# Designing a minibinder for a DUF2937 family protein

A tyrosine on one helix of the target, a DUF2937 family protein from Alphaproteobacteria, touches both ends of the starting binder, an 81-residue pair of helices. All structures and effects here are computed, with outcomes drawn from comparing predicted interfaces rather than from measurement.

Target sequence: MLRSLHLAFALLCAALGSQLPAFHDQYLQRVGGALDEVNQQIEAMDMRAQDAGLGRYDYIRRFYDNSDSVIQGEGQAMLATLARQERLMEIEARLQDVSWYMLAVEMVFHLEPDIALNTAKNFGPAVPLSISGLAHAFFGFFFGYLIPSAIRSLFPRKEIARG

Starting binder: ESSFERQLEQQLRQSEARAEELARQLGAAAAELFEVLNSGDNSPEAQERIIELMEQMIELYQQLQEVIAMIRAIRRLLAEA

Structure prediction before any mutation:
């Protein structure tokens, strides 16, 4: 019966949709845990700098200015840790502020590529979706996400630079 | 100008150039995806290419976000100088 197929499809969509908030919560907890670990590393670094009477910049500079390339490498690792903090903070901020209707879009752009790839490869047998339809939706969300993300990351304000 | 400040500024310029290159690669992938979509080609080869381009765009976007995070970290550190 066509009514039975519509009901089964509606129940499947409802079941999948009901799992997205739980997946979002679990992913956000993992991001939060990773950020806590990075924050502890940076706090420990800042405490070592303070014990030496140095600010963060001068502490890292001491490693960069050392003639030993192994010690220079530690300075580069400190910068990489600061960059990792920036990335994790951005992920957390995006996912904490996501509205219910944007949740799926934000999760796609912040999920592991391998998981997204496996999901796309498995769609054909179970849920027949048009590849063209998927790609058009991908286009719309990608441009809507890319442009605001670039503006916010490099130019947080839109006001005219008046001085 | 200290050696550290010079190295950070060089790394900043390299990261900014990398971000521009990633943005260009994203644009190129998007343009190709648009062409394939408008061709009306529904062959298995076209469908496979569409998936490859979408995967490529996701990967490039994530790399771009990593580079932007590095740019922001360097700018914040230089501001503390």
């Amino acid at each position: 019966m066509l009514r039975s197929l519509h009901l089964a499809f509606a129940l499947l969509c409802a079941a999948l949709g009901s799992q997205l908030p739980a997946f979002h919560d679990q992913y956000l907890q993992r991001v939060g845990g990773a950020l806590d670990e990075v924050n502890q590393q940076i706090e420990a670094m800042d405490m070592r700098a303070q014990d030496a009477g140095l600010g963060r910049y001068d502490y890292i500079r001491r490693f960069y200015d050392n003639s030993d390339s192994v010690i220079q490498g530690e300075g580069q690792a400190m910068l990489a840790t600061l960059a990792r903090q920036e990335r994790l903070m951005e992920i957390e901020a995006r996912l904490q502020d996501v509205s219910w209707y944007m949740l799926a879009v934000e999760m796609v752009f912040h999920l592991e590529p391998d998981i997204a790839l496996n999901t796309a490869k498995n769609f054909g047998p179970a849920v027949p979706l048009s590849i063209s339809g998927l790609a058009h939706a991908f286009f719309g969300f990608f441009f809507g996400y890319l442009i605001p993300s670039a503006i916010r990351s490099l130019f947080p304000r839109k006001e005219i630079a008046r001085g | 100008e200290s050696s550290f400040e010079r190295q950070l500024e060089q790394q900043l310029r390299q990261s900014e150039a990398r971000a521009e290159e990633l943005a260009r690669q994203l644009g190129a992938a998007a343009a190709e995806l648009f062409e394939v979509l408008n061709s009306g080609d529904n062959s298995p080869e076209a469908q496979e290419r569409i998936i490859e381009l979408m995967e490529q765009m996701i990967e490039l976007y994530q790399q771009l976000q990593e580079v932007i995070a590095m740019i922001r970290a360097i700018r914040r550190l230089l501001a503390e100088a």

Residues belong to the binder unless marked as the target's. Each variant is made from, and compared with, the parent, meaning the best design so far.

1. N42D alters a loop residue with no lasting target contact. How does predicted binding compare with the parent's? It is better, and N42D is kept. D42 also stays clear of the target, so contacts do not explain the gain.

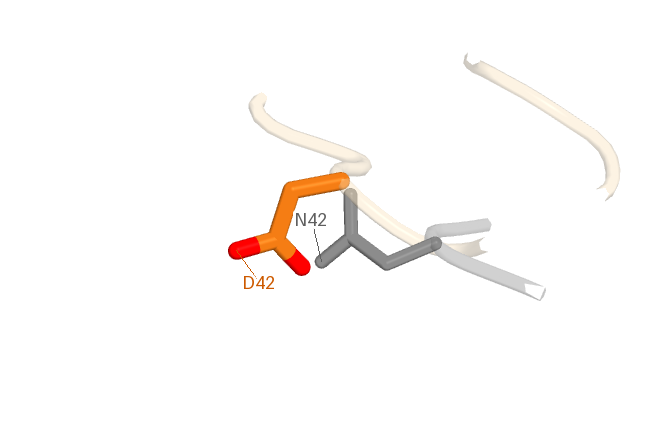
N42D has no target residue near enough to draw; close-ups show old side chains in gray, new ones in orange and target residues in blue. Only one of the repeated predictions is pictured each time, with dashes for its possible hydrogen bonds; the description keeps to bonds found in a majority of the models.

2. F4Y adds a hydroxyl to a first-helix ring lying against target Y57, I60, R61 and Y64. True or false: predicted binding weakens. True, and the parent stays. Y4 keeps that packing and hydrogen-bonds to the backbone of target Y57, while Q7 and Q11 reach target Y64. Burying a polar hydroxyl may cost more than these contacts repay.

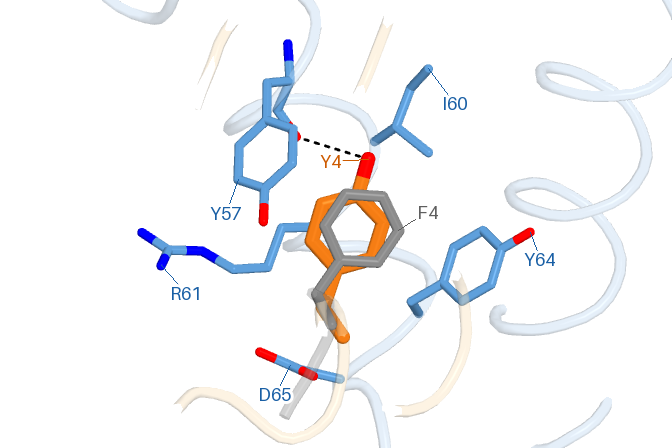
F4Y among target Y57, I60, R61, Y64 and D65.

3. S3P and E20L replace first-helix residues that graze target D65 and F155, respectively. Does the pair weaken or strengthen predicted binding? It weakens it and is dropped. Neither new residue holds a contact, but the lost touches are too faint to explain the result well.

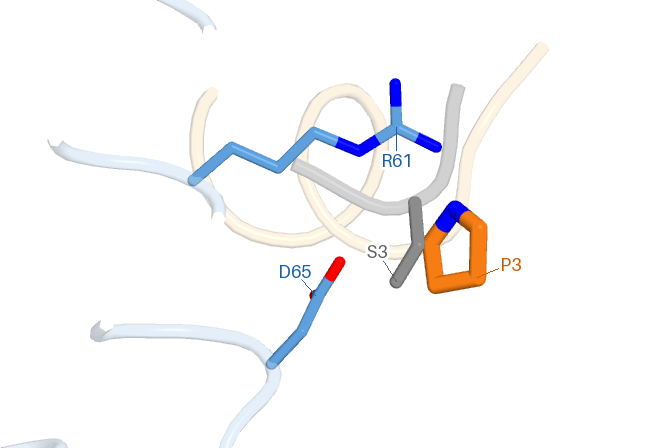
S3P near target R61 and D65.

4. R72K and L77I lie in the second helix, where R72 meets target E86 and forms a salt bridge with target E90, and L77 rests against target R56, Y57 and I60. Is predicted binding unchanged? No, it falls, so the parent stands. K72 keeps the bridge, while I77 holds target Y57 and exchanges the other partners for target L82. Branched isoleucine may fit less well, though E66 also nears the like-charged target E112 and some distant packing disappears.

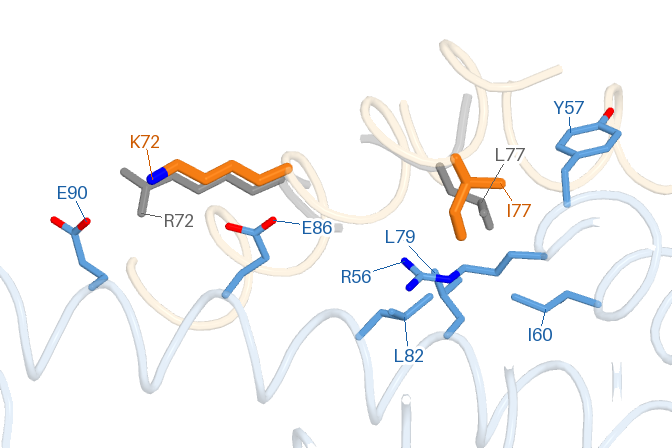
L77I and R72K with target R56, Y57, I60, L82, E86 and E90.

5. A73L and L77Y enlarge the alanine against target L82 and A83 and the leucine against target R56, Y57 and I60. Does the variant at least match the parent's predicted binding? No, it falls far short and is discarded. The binder cannot be placed reliably, perhaps because the added bulk crowds the interface.

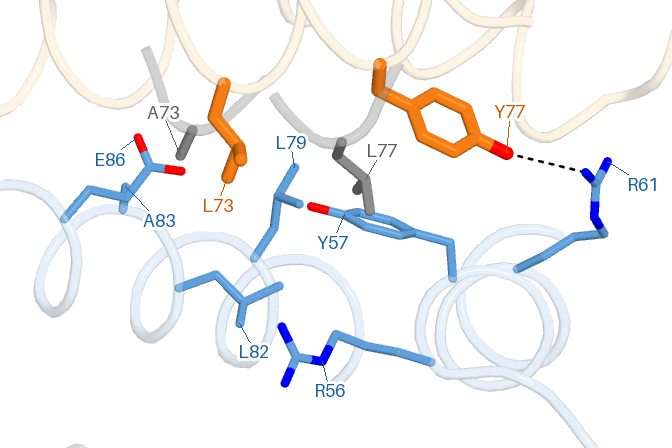
A73L and L77Y with target R56, Y57, L82 and A83.

6. L8Y changes a first-helix leucine brushing target Y57 and L79, while A73L again replaces the alanine against target L82 and A83. How does predicted binding compare? It is far worse, and neither is kept. Placement is again uncertain. The shared A73L suggests that position 73 has little room, although each variant also introduces a tyrosine.

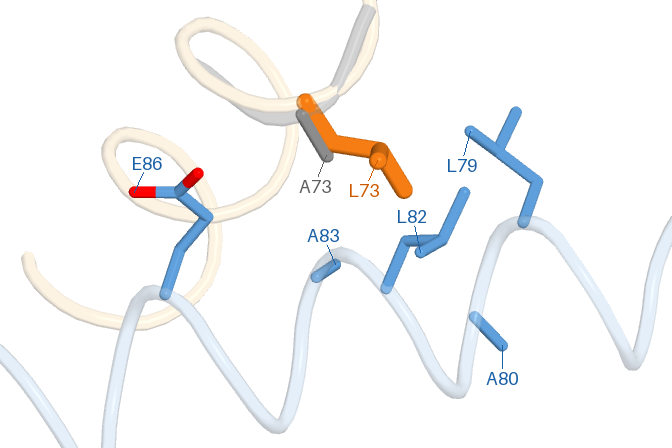
A73L near target L79, L82 and A83, with the variant laid onto the earlier design's pose.

7. Y61S and Q65D change the second helix, where Y61 lies against target F109, F142 and L146 and Q65 skims target E90 and A150. True or false: the variant is predicted to bind less tightly. False; it is predicted to bind more tightly and becomes the parent. S61 hydrogen-bonds to the backbone of target F109, and D65 to target H110. The binder shifts, and its first helix gives up target F139, F142 and F143. Together, the shorter polar side chains may allow a closer fit at this new anchor.

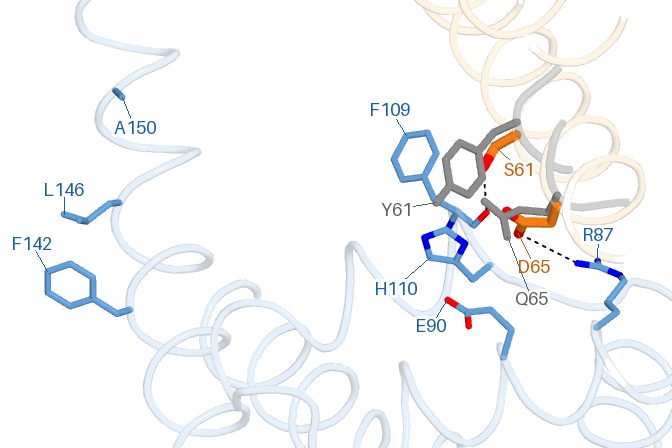
Y61S and Q65D with target F109, H110, F142 and L146.

8. A28E and Q56E add negative charge to each helix, at positions without stable target contacts. Does predicted binding weaken or strengthen? Neither; it holds steady, and the parent remains. Both glutamates also lack target partners, which probably explains the indifference.

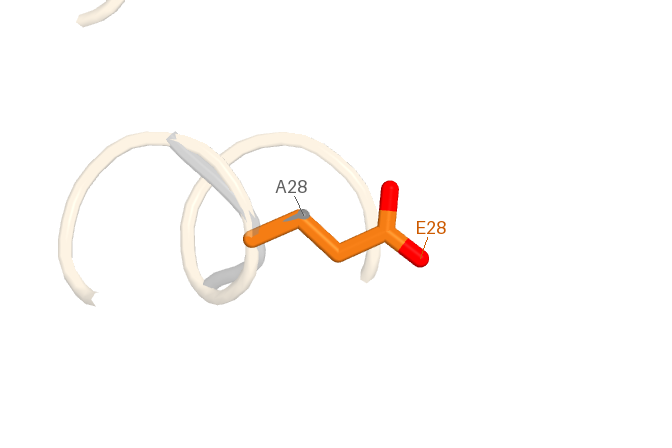
A28E, with the old binder laid onto the new pose and no target residue near enough to draw.

9. S3P, Q7M and I51G replace a serine grazing target D65, a glutamine grazing target Y64 and a second-helix isoleucine now out of contact. Is predicted binding unchanged? No, it rises, and all three carry forward. P3 settles against target D65 and M7 against target Y64, while G51 touches nothing. The F4 backbone bonds to target D65, and L8 gains target L79 as I74 loses it. Methionine suits an aromatic face, but credit cannot be assigned, and S3P also appeared in a weaker variant.

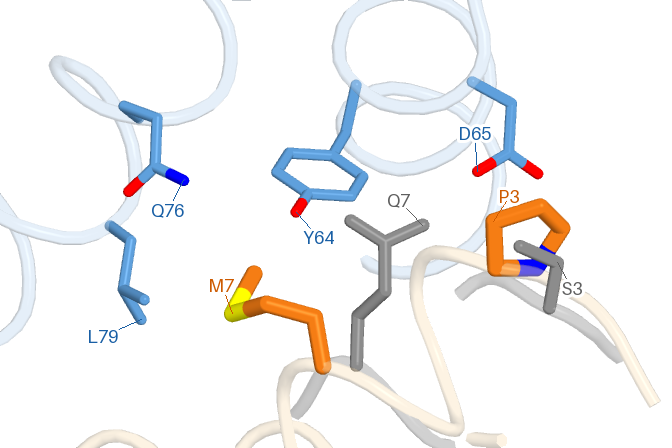
S3P and Q7M with target Y64 and D65.

10. Q14E and F34A alter first-helix residues out of contact, and E80Q neutralizes a second-helix salt bridge to target R56. Is the variant expected to bind at least as well as the parent? Yes, it matches the parent without replacing it. E14 and A34 remain free, and Q80 only brushes target R56 and Y57, suggesting that the bridge adds little.

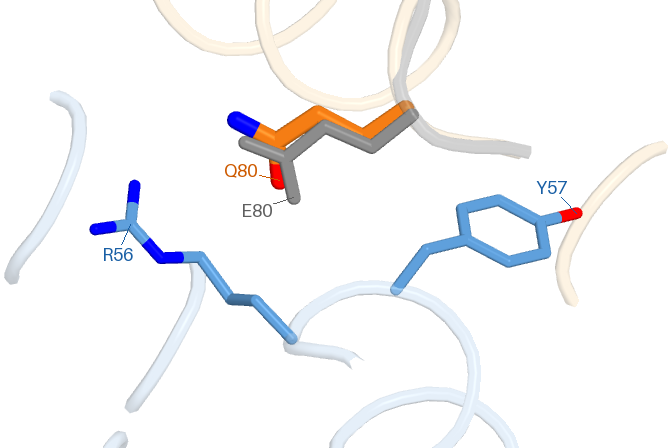
E80Q beside target R56 and Y57.

11. D65E lengthens the aspartate that touches target R87 and bonds to target H110, while R72Y replaces the arginine that meets target E86 and pairs with target E90. How does predicted binding compare? It is worse, so both are dropped. E65 retains target H110 and Y72 retains target E86, but the salt bridge goes, and M57 and S61 lose their packing and hydrogen bond, respectively, with target F109. Either the lost charge or a disturbed anchor could be responsible.

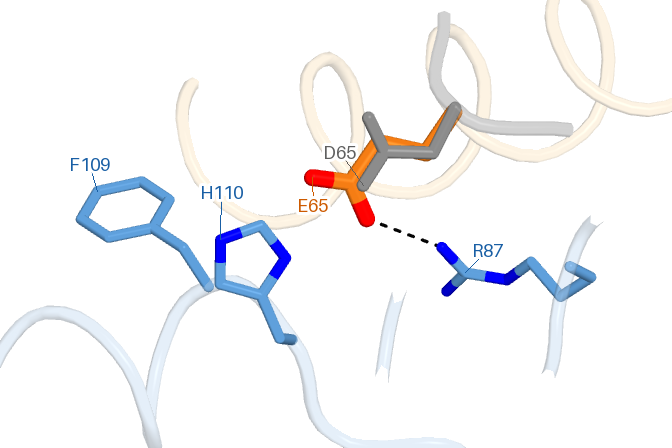
D65E with target R87, F109 and H110.

12. P44I, Q47N and M57I lie in the second helix, where P44 skims target L154, Q47 rests on it and M57 meets target F109. True or false: predicted binding drops. True, and the parent stays. I44 loses contact and N47 nearly does. I57 still meets target F109, but the hydrogen bonds from S61 and D65 vanish, so a loosened anchor is a plausible cause.

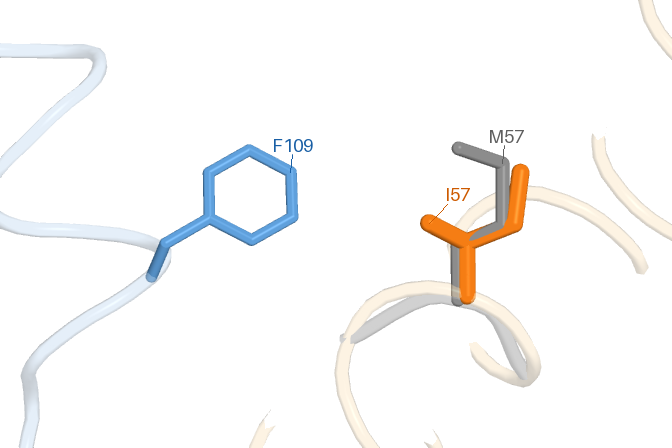
M57I against target F109.

13. E9R and S15N change first-helix residues out of contact, and Q62H replaces a second-helix glutamine bonded to the backbone of target V108. Does predicted binding weaken or strengthen? It stays about level, and the parent is retained. R9 and N15 find no partners, H62 merely skims target R87, F109 and L111, and D65 loses packing against target H110.

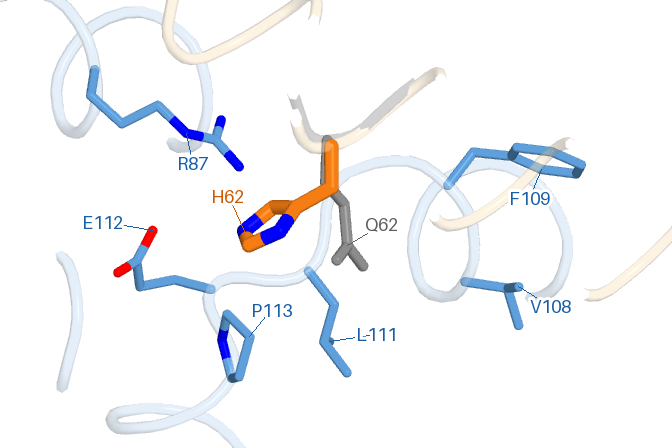
Q62H near target R87, V108, F109 and L111.

14. Q62H now comes alone, replacing that same partner of the target V108 backbone. Is predicted binding unchanged? Yes, roughly, so Q62 stays. H62 grazes target F109 and L111, and D65 again loses packing against target H110. The glutamine's hydrogen bond appears dispensable.

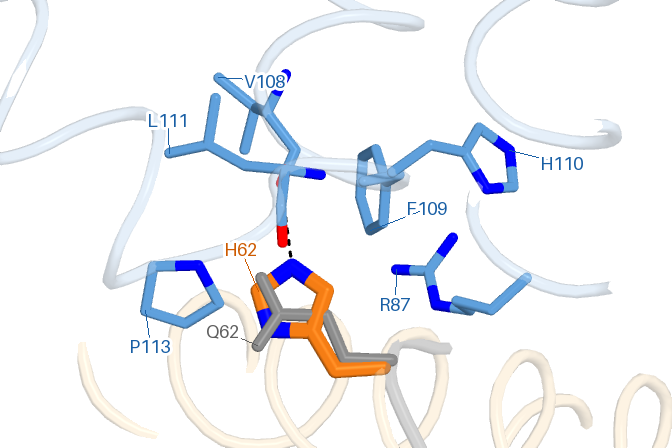
Q62H near target V108, F109, H110 and L111.

15. L33R puts a charge on a first-helix position that touched target F139 at the start but is now free. Does the variant reach the parent's predicted binding? Yes, it draws level, and the parent stands. R33 finds no partner, though M54 gains target F109. This position probably tolerates charge because it has left the interface.

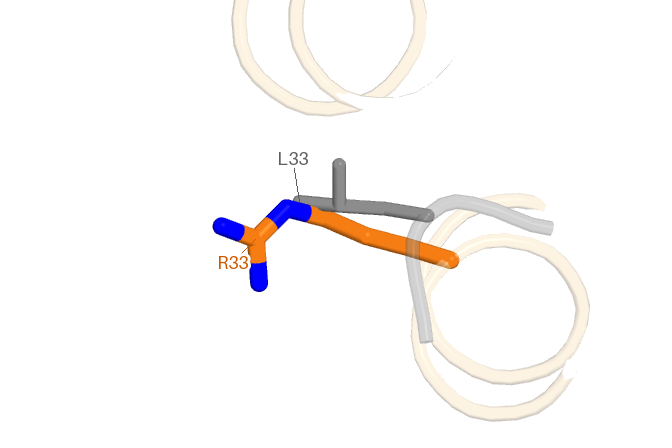
L33R, with no target residue near enough to draw.

16. S61T adds a methyl to the serine bonded to the target F109 backbone, and E66A trims a second-helix glutamate paired with target R87. How does predicted binding compare? It is worse, and neither is kept. T61 touches target F109 without the hydrogen bond, A66 cannot form the salt bridge, and M57 and D65 lose packing, although R76 gains some against target E86. Either missing polar link could explain the decline.

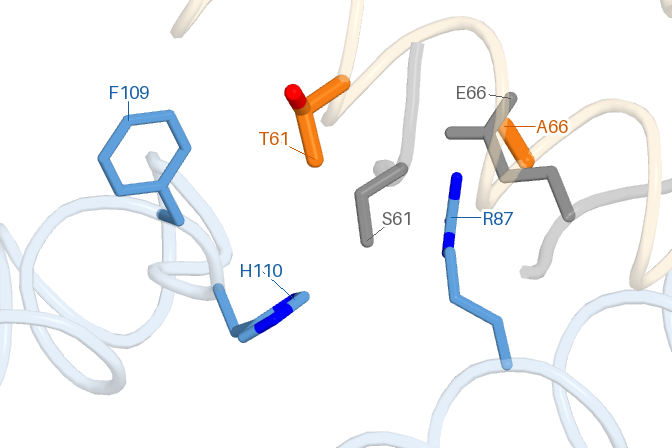
S61T and E66A with target R87, F109 and H110.

17. Q62Y and E80V replace the partners of the target V108 backbone and target R56. True or false: predicted binding weakens. False; it is roughly equal, and the parent remains. Y62 lies against target R87 and P113, V80 grazes target Y57, and D65 loses packing against target H110. Both original polar links again seem optional.

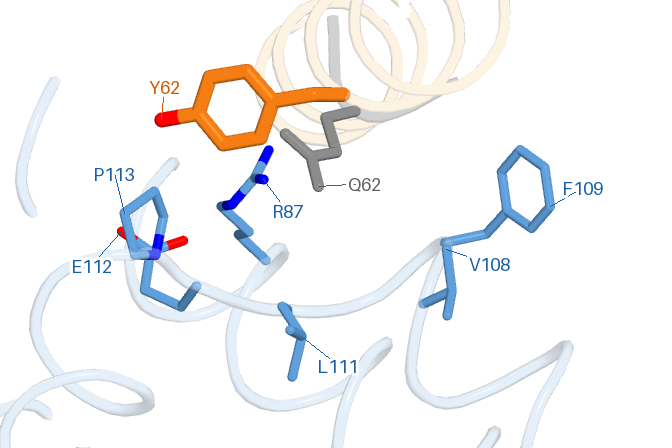
Q62Y with target R87, V108 and P113.

18. E80Q alone removes the charge paired with target R56. Does it weaken or strengthen predicted binding? Neither, so E80 stays. Q80 lightly touches target R56 and Y57. The bridge, at the helix's end, may be too exposed to water to contribute much.

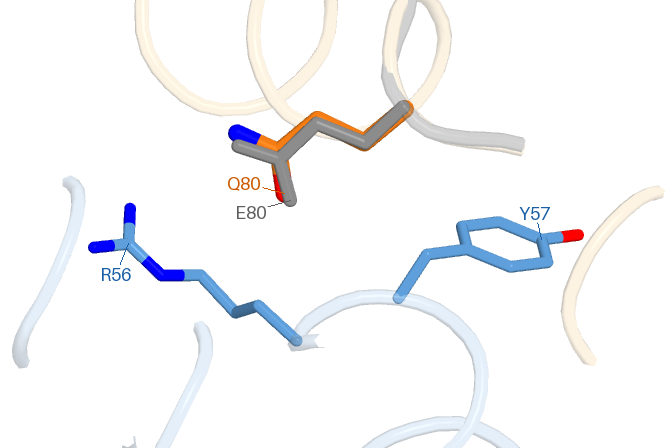
E80Q with target R56 and Y57.

The best design comes from variant 9 and carries S3P, Q7M, N42D, I51G, Y61S and Q65D. Its interface is modelled with confidence, and its predicted binding is far better than the starting binder's.

Final binder: ESPFERMLEQQLRQSEARAEELARQLGAAAAELFEVLNSGDDSPEAQERIGELMEQMIELSQQLDEVIAMIRAIRRLLAEA

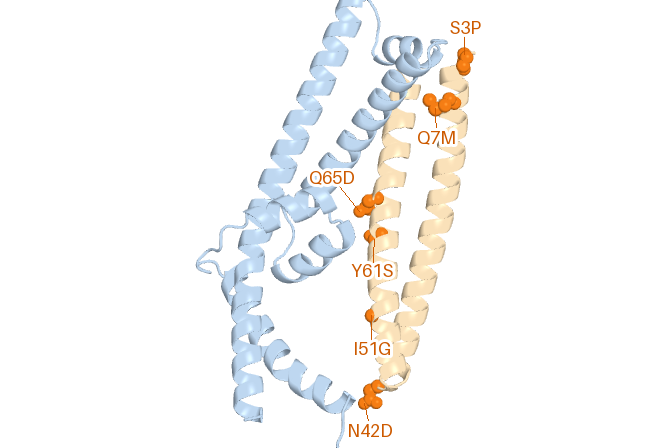
The final complex, with the target pale blue, the binder pale orange and side chains that differ from the start as orange spheres.

The predictions favor nonpolar side chains around target Y57, I60 and Y64: phenylalanine rather than tyrosine at 4, with M7 and L77 nearby. They favor a small residue at 73, against target L82 and A83. At target F109 and H110, they favor short hydrogen-bonding side chains, S61 and D65, supported by M57. They also lean toward keeping E66 opposite target R87 and a positive charge at 72 opposite target E90. Most of these preferences rest on combined substitutions. Positions 33, 62 and 80 look tolerant. The changes to avoid are added bulk at 73 and 77 and anything that displaces the hydrogen bonds at target F109 and H110.